Fitting an antibody to a helix-turn-helix protein

How does an antibody grip a surface that is part grease and part charge? The target, a helix-turn-helix domain-containing protein from Escherichia, presents aromatic rings and prolines alongside an aspartate and a stretch rich in lysine and arginine. Covering nonpolar atoms is favorable, but a polar group stripped of water needs a new partner.

Target sequence: MSDNNIIGIGEVARMFGVHRQTITKWLDSIPGFPQPFTPQVKGLHQKWYKHEITEYMERNKTRKSGRTTTDNI

Starting antibody Fv: VH: EVKLLESGGGLVKPGGSLKLSCTASGITISGYWMSWVRQIPEKRLEWVASISTSGKTHYPDSVAGRFTISRDNVRNILYLQMSSLRSEDTALYYCARQGYEEYWGQGTLVTVSS VL: DIVMTQAAFSNPVTLGTSASISCRSTKSEGKYDFETEDYWYLQKPGQSPQLLIYQNSNRASGVPNRFSSSGSGTDFTLRISRVEAEDVGVYYCAQYDLAYQTFGGGTKLEIK

Predicted starting complex, target first:
């Protein structure tokens, strides 16, 4: 159900709280930033599965909160 | 099992050129950031080039203008063209597929000596 | 330029005890949280580096849960609980500032 949620660069930018130009920059500046699944063809809008964006954001939360990698203490 | 195999290293005089290759087997390079990282034996690691999924290249100042990273996604090969080589470029050169699942090759030795 | 600082050696550790490896970066955070990411690598004798920790605090696949990292700002620590003989090697911290990667000098873990 939620796995079918497909979003464009505008919604990706809103989810990160940044301008769409920042997302364009990050695609080629951050190793491991979620890549659109759509082919890079002139005139084709970039599309993502929303869950890949949310999973990436969750993976990166812990540094800013001071959390550690250990789950069992 | 070797997933990334570097080749093309060797002895070259200062000012010379070499082209390194990195052949991927059992994994693909298409859709991944690829990089070259070098290491002087028993010393620190130094990143020297990366190429994004869309083909955008990045270099540190130490090699900018002298090294060119490129990729052939169909043949599953990453390249490093090195020119204007200096003695400081002597190192073991690793190929790596970057990201949260990383693979490194075994390295190819480049020696720049007069 | 970013400088990543690590001590060249840990204190030798007894098998089954804990070790900590510290790293300090001269880089403050970038404009956005996601532009600076920390990594930890292990290079065992005669081997290529292998990823331990990616994107600040996530263990790479197959890395035992006795490896963890913590830190904030410019200071990061790798903790190894219940050190085993196979943990011998050199531990490198690394930092991405956008696409620019910088490695620490490495800390050698030694067993008593």
């Amino acid at each position: 159900m939620s796995d079918n949620n497909i979003i464009g660069i505008g919604e990706v930018a809103r989810m990160f709280g940044v301008h769409r130009q920042t997302i364009t920059k990050w695609l080629d500046s951050i190793p491991g930033f979620p890549q659109p699944f759509t082919p890079q063809v002139k005139g084709l809008h970039q599309k993502w599965y929303k869950h890949e964006i949310t999973e990436y954001m969750e993976r990166n939360k812990t540094r800013k909160s001071g959390r550690t990698t250990t789950d069992n203490i | 099992e070797v997933k990334l195999l570097e080749s093309g290293g060797g002895l070259v005089k200062p000012g010379g050129s070499l082209k390194l290759s990195c052949t991927a087997s059992g994994i693909t390079i298409s859709g991944y950031w690829m990089s070259w990282v070098r290491q002087i034996p028993e010393k620190r690691l130094e990143w020297v080039a990366s190429i994004s999924t869309s083909g955008k290249t990045h270099y540190p100042d130490s090699v900018a203008g002298r090294f060119t990273i490129s990729r052939d996604n169909v043949r599953n090969i990453l390249y490093l063209q090195m020119s204007s080589l200096r003695s400081e470029d002597t190192a073991l050169y690793y190929c790596a597929r970057q990201g949260y699942e990383e693979y490194w090759g075994q390295g190819t030795l480049v020696t720049v000596s007069s | 330029d970013i400088v990543m600082t690590q001590a060249a050696f840990s204190n030798p550790v007894t098998l089954g005890t804990s070790a900590s490896i510290s790293c300090r970066s001269t880089k403050s955070e970038g404009k956005y949280d996601f532009e600076t990411e920390d990594y930890w690598y292990l290079q065992k004798p005669g081997q290529s580096p292998q990823l331990l920790i990616y994107q600040n605090s996530n263990r790479a696949s197959g890395v035992p849960n006795r490896f963890s990292s913590s830190g904030s700002g410019t200071d990061f620590t790798l903790r190894i609980s219940r050190v085993e003989a196979e943990d011998v090697g050199v531990y490198y911290c690394a930092q991405y500032d956008l696409a620019y990667q910088t490695f620490g000098g490495g800390t050698k873990l030694e067993i008593k």

All structures and effects on binding here are computed, and none has been measured. Antibody residues carry H: for the heavy chain or L: for the light chain, numbered sequentially along each. Residues without a prefix belong to the target.

Step 1. Does H:S52→L damage the interface?

Prediction: Yes, binding likely suffers badly. In CDR-H2, H:S52 sits against D28 and hydrogen bonds to it. The leucine variant cannot be placed reliably, but a larger side chain with no hydrogen-bond donor is probably a poor neighbor for a carboxylate.

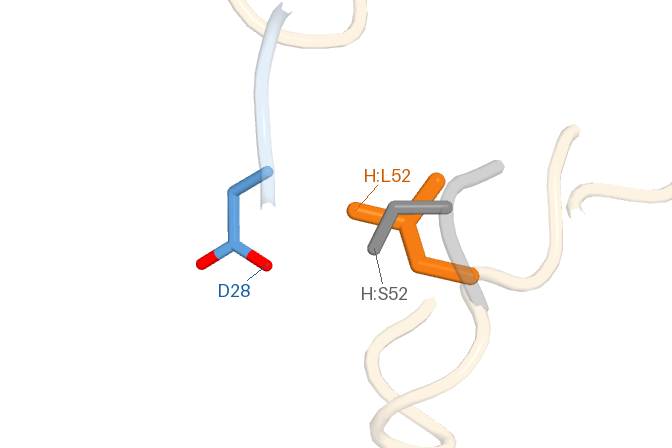
H:S52→L beside D28, with the old side chain gray, the new one orange and target residues blue. These views use one predicted model apiece and draw its polar contacts as dashes; the description keeps to bonds found in a majority of the models.

Step 2. How does H:S54→W/L:T36→S/L:A99→S alter recognition of the target?

Prediction: Recognition worsens sharply. Originally, H:S54 hydrogen bonds to D28, L:T36 grazes R63, and L:A99 in CDR-L3 makes a backbone-to-backbone hydrogen bond with S29. No dependable structure emerges. Bulky tryptophan in place of a D28 partner is a plausible cause, though the three mutations cannot be separated.

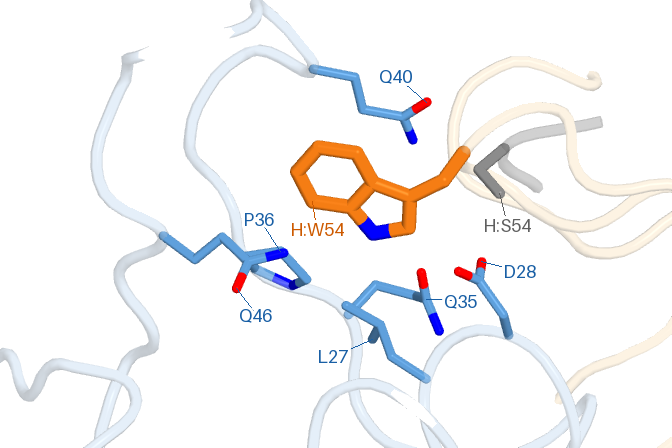
H:S54→W with L27, D28, Q35, P36, Q40 and Q46.

Step 3. If the best design so far acquires L:Y32→Q, which way does binding move?

Prediction: Downward, most likely. The CDR-L1 tyrosine lies against V18, T22 and W26. Glutamine's placement is uncertain, but it presumably covers this largely nonpolar patch less well than a broad ring.

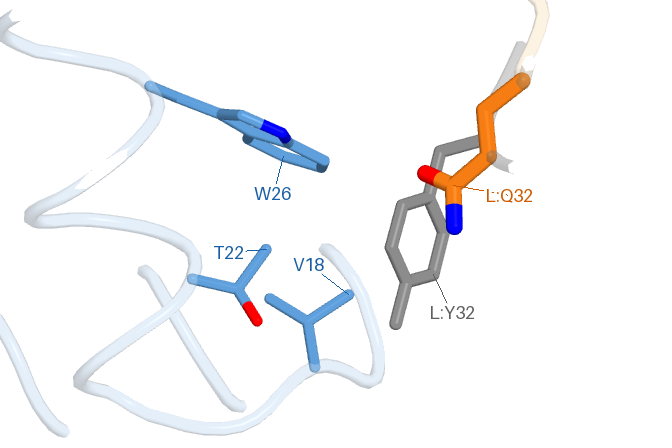
L:Y32→Q near V18, T22 and W26.

Step 4. Does L:Y54→R leave the target bound more firmly?

Prediction: No, less firmly. This framework tyrosine rests on R59, and aromatic faces are good partners for arginine. The variant has no trustworthy pose, though setting one positive charge beside another may explain the loss.

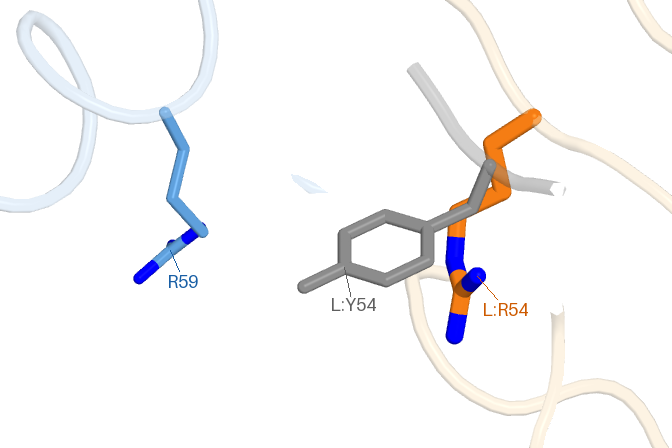
L:Y54→R next to R59.

Step 5. Would L:Y32→E help or hurt the interaction?

Prediction: It would hurt. The ring again leaves V18, T22 and W26, and the binding geometry is unresolved. Glutamine and glutamate both fall short, suggesting that losing the ring matters more than the replacement's charge.

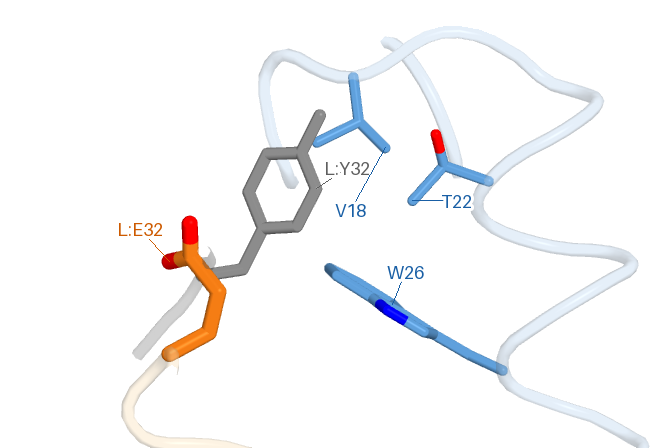
L:Y32→E near V18, T22 and W26.

Step 6. Does H:T53→Y make the binder stickier?

Prediction: Yes, stickier. The CDR-H2 threonine both touches Q35 and hydrogen bonds to it. Tyrosine keeps the contact without the bond, so its broader surface probably more than repays that loss. This mutation is carried forward.

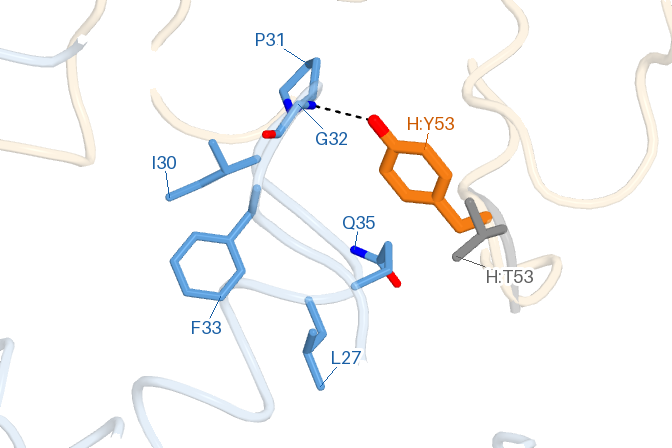
H:T53→Y with L27, I30, P31, G32, F33 and Q35.

Step 7. Is H:S54→Q/L:N56→G/L:L98→M damaging to the interface?

Prediction: Yes, binding likely suffers heavily. The mutations replace a hydrogen-bond partner of D28, another of the K61 backbone, and a leucine nestled against S29 and I30. The new arrangement is unclear. As in step 2, H:S54 is among the changes, which suggests that it matters without proving it.

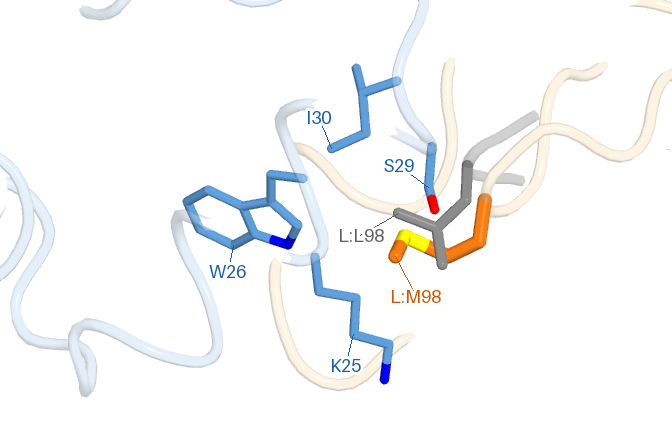
L:L98→M with K25, W26, S29 and I30.

Step 8. What does L:E29→I/L:Y32→F/L:N56→D do to recognition?

Prediction: Recognition is essentially unchanged. The antibody shifts, L:I29 loses glutamate's salt bridge to K64, and L:F32 no longer settles on V18, T22 and W26. A backbone hydrogen bond from L:G73 to R63 also goes. Meanwhile L:D56 trades the K61 backbone bond for a salt bridge with R63, which may offset these losses. The step 6 design stays.

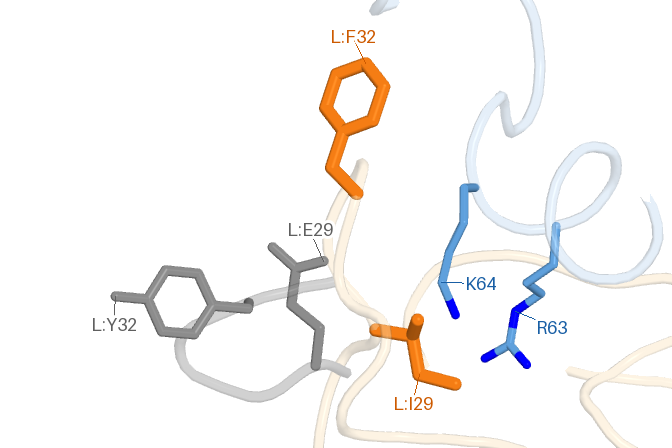
L:Y32→F and L:E29→I with R63 and K64, the old binder laid onto the new pose.

Step 9. Suppose the best design so far gains H:S52→N: where does binding go?

Prediction: Most likely down. Asparagine hydrogen bonds to the backbone of D28, but the pose shifts and neighboring H:S54 loses its own bond to that residue. Together with leucine's result, this suggests that the position needs serine's small size as well as its polarity.

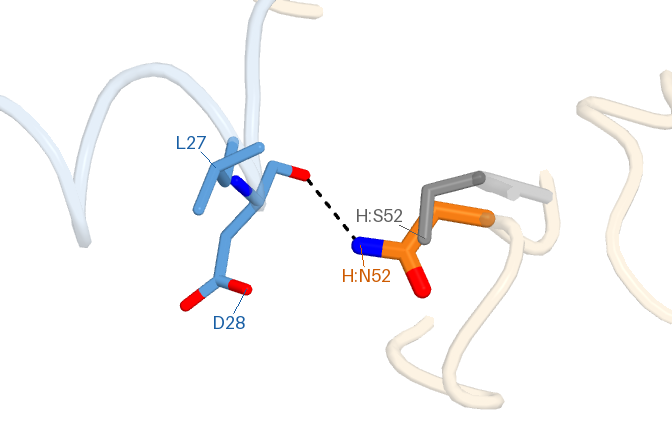
H:S52→N beside L27 and D28.

Step 10. Is the target held more firmly after L:F34→H/L:D38→N/L:L98→E?

Prediction: No, less firmly. L:F34 in CDR-L1 lies among F16, W26, Y56, M57 and N60. Histidine stays in that pocket and hydrogen bonds to Y56, but loses F16 and M57. L:N38 gives up the R63 salt bridge, while L:E98 exchanges contact with S29 and I30 for a salt bridge to K25. Bonds from L:N58 to R59 and L:G73 to R63 disappear too. The new polar contacts apparently cannot cover the combined cost.

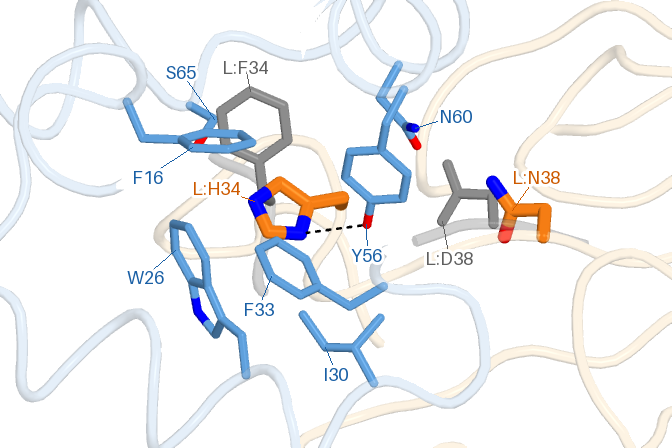
L:F34→H and L:D38→N with F16, W26, I30, F33, Y56, N60 and S65.

Step 11. Does H:W33→F/L:R59→L/L:Y96→F help or hurt?

Prediction: It helps. In CDR-H1, H:F33 retains tryptophan's contacts with S29 and P31 but releases D28 and I30. L:F96 stays on P31, and L:L59 gives up contact with T69 and a salt bridge to D71. Some R63 contacts fade, while hydrogen bonds appear from the H:G31 backbone to Q35, H:Y53 to Q46, and H:Y100 to the G32 backbone. Trimmer rings around P31 may let the heavy chain seat better, although no single mutation can claim the gain. All three are kept.

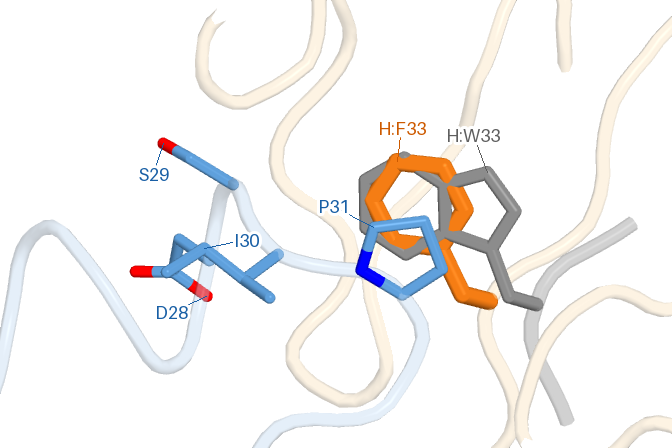
H:W33→F with D28, S29, I30 and P31.

Step 12. Is the binder stickier with H:F33→L/L:T36→D/L:N58→D?

Prediction: No, far less sticky. Beforehand, H:F33 covers S29 and P31, the L:T36 backbone hydrogen bonds to R63, and L:N58 touches R59. Extra negative charge might seem suited to those arginines, but the variant finds no convincing pose, so contacts cannot identify the cause.

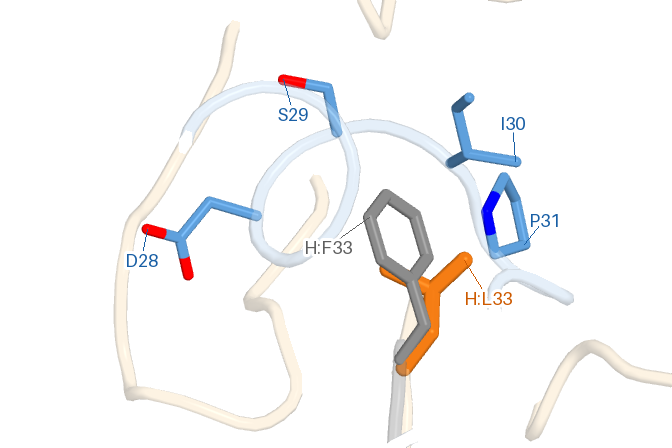
H:F33→L with D28, S29, I30 and P31, the variant laid onto the earlier design's pose.

Step 13. Does the interface suffer from H:F33→L/L:N58→T/L:L98→P?

Prediction: Yes, likely severely. Besides altering the partners of P31 and R59, this replaces the CDR-L3 leucine that touches K25, S29 and I30. The resulting complex is uncertain. Proline could distort that loop, but H:F33→L, shared with step 12, is also a suspect.

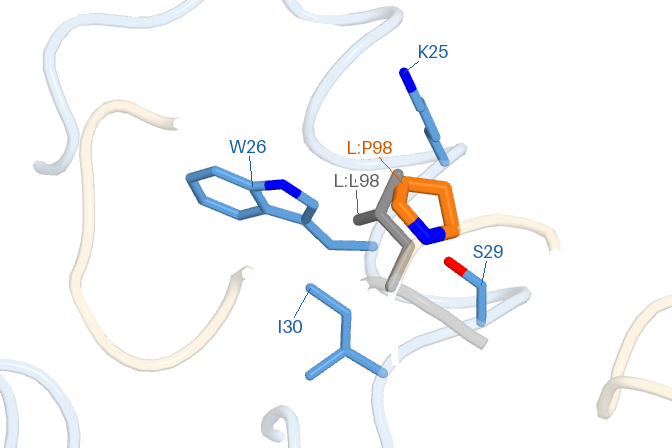
L:L98→P with K25, W26, S29 and I30.

Step 14. How does H:F33→L alone affect recognition?

Prediction: Recognition worsens greatly. Leucine still touches S29 and P31, but the H:G31 backbone bond to Q35 is lost, and L:Q55 swaps contact with Y56 for a hydrogen bond to N60. A flat ring probably fits against proline in a way that a branched chain cannot. This mutation could by itself account for steps 12 and 13.

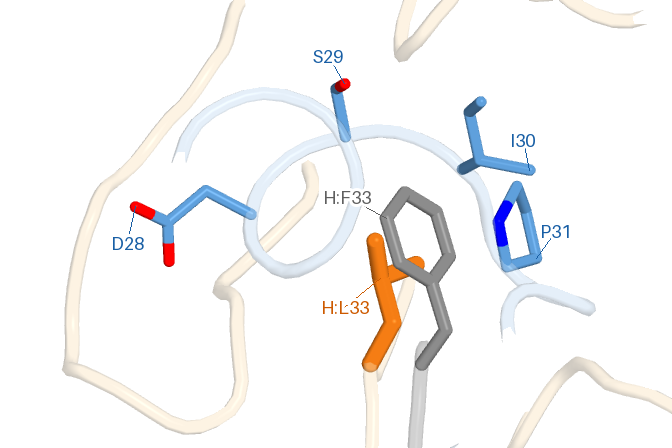
H:F33→L with D28, S29, I30 and P31.

Step 15. If the best design so far takes on L:D33→H, in which direction does binding move?

Prediction: Upward, most likely. The CDR-L1 aspartate only brushes R63, R67 and T68. Histidine lies against N60 and R63 and hydrogen bonds to the N60 backbone. L:D38 switches its salt bridge from R63 to K64, and H:S54 adds a backbone bond to D28, while the H:Y53 bond to Q46 and the L:E37 bond to Y56 lapse. A ring that fits and bonds seems worth more here than a loosely placed opposite charge. The mutation is carried forward.

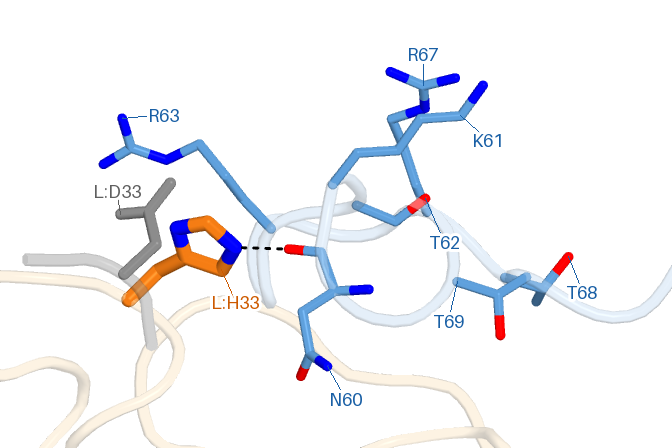
L:D33→H with N60, K61, T62, R63, R67, T68 and T69.

Step 16. Does H:Y53→V/L:H33→D/L:F34→P give a firmer hold on the target?

Prediction: No, a much looser one. H:Y53 by now spans L27, Q35, P36 and Q40, whereas valine reaches only Q35. L:D33 has no lasting contact, and L:P34 keeps only W26 from a pocket of F16, W26, I30 and N60. The pose shifts, and backbone bonds to Q35 and D28 go. Removing three aromatic rings probably costs too much fitted surface, though each one's share is unknown.

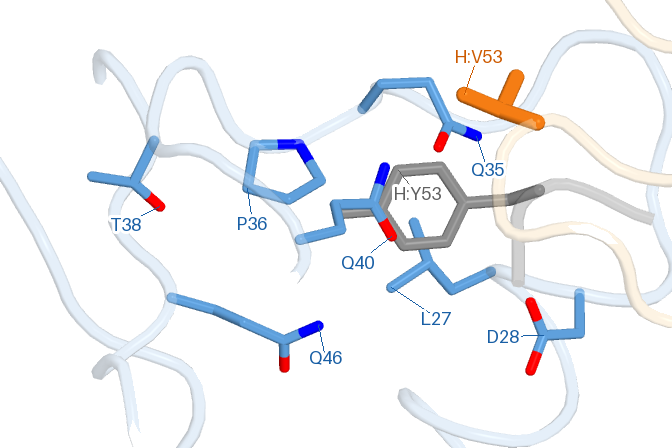
H:Y53→V with L27, D28, Q35, P36, T38, Q40 and Q46.

Step 17. Would L:D38→S/L:S57→P/L:F96→G aid or hinder the interaction?

Prediction: It would hinder it greatly. L:S38 forfeits the K64 salt bridge, and L:G96 has no side chain to lay on P31. L:P57 makes a new contact with R63, and some hydrogen bonds form elsewhere, but those involving H:G31, the H:S54 backbone and L:H33 vanish. The losses on both sides of the site probably outweigh the additions.

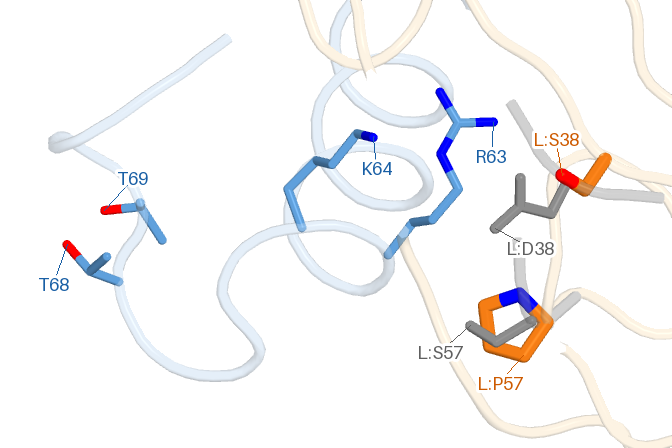
L:S57→P and L:D38→S with R63, K64, T68 and T69.

Step 18. Does H:S52→P/L:S28→P/L:F96→L increase stickiness?

Prediction: No, the binder is much less sticky. H:P52 touches D28 but cannot donate serine's hydrogen bond, and L:P28 loses a backbone bond to K64. L:L96 still meets P31, though without a ring. The H:S54 backbone bond to D28 and the L:H33 bond to N60 also break. Blame cannot be divided, but the result agrees with the earlier sensitivity of H:S52.

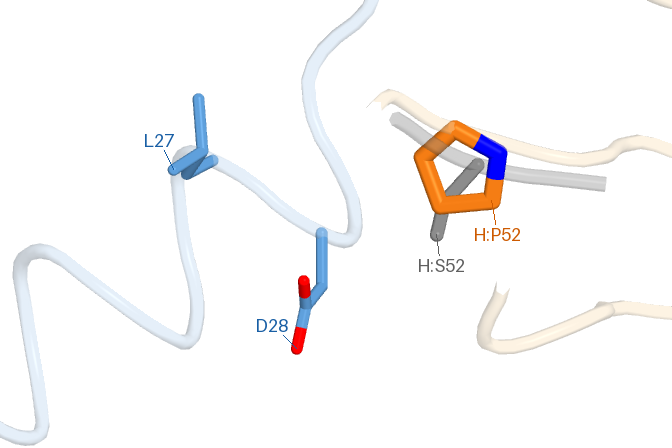
H:S52→P beside L27 and D28.

The best design overall comes from step 15 and carries H:W33→F/H:T53→Y/L:D33→H/L:R59→L/L:Y96→F. It is predicted to bind far better than the starting antibody, with a confidently modelled interface.

Final design: VH: EVKLLESGGGLVKPGGSLKLSCTASGITISGYFMSWVRQIPEKRLEWVASISYSGKTHYPDSVAGRFTISRDNVRNILYLQMSSLRSEDTALYYCARQGYEEYWGQGTLVTVSS VL: DIVMTQAAFSNPVTLGTSASISCRSTKSEGKYHFETEDYWYLQKPGQSPQLLIYQNSNLASGVPNRFSSSGSGTDFTLRISRVEAEDVGVYYCAQFDLAYQTFGGGTKLEIK

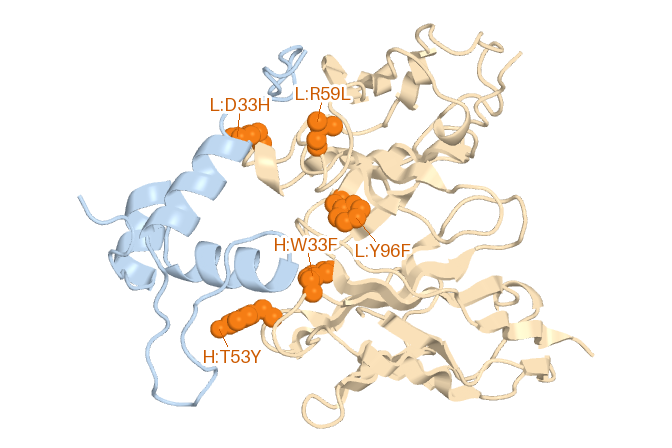
The whole final complex, with the target pale blue, the binder pale orange and side chains that differ from the start as orange spheres.

What does this target want from a binder? Around D28, the predictions favor small hydrogen-bond donors: serine at H:52 and, on less direct evidence, at H:54. Beside them, they favor tyrosine at H:53 across Q35 and its neighbors. P31 is best served by aromatic rings, most clearly phenylalanine at H:33, with L:F96 alongside and L:L98 covering S29 and I30.

Around W26, the modelled interface relies on L:Y32 and L:F34, with L:E35 pairing with K25. Toward the basic stretch, the predictions favor tyrosine at L:54 against R59 and histidine at L:33 against N60 and R63, while L:E29 and L:D38 supply salt bridges to R63 and K64.

The changes to avoid, by these predictions, are larger side chains at H:52, leucine at H:33, glutamine or glutamate at L:32, and arginine facing R59. Prolines in the contacting loops also fare poorly, though they appear only in combinations. Extra hydrogen bonds or salt bridges do not guarantee better predicted binding, especially when they come at the expense of a well-fitted ring.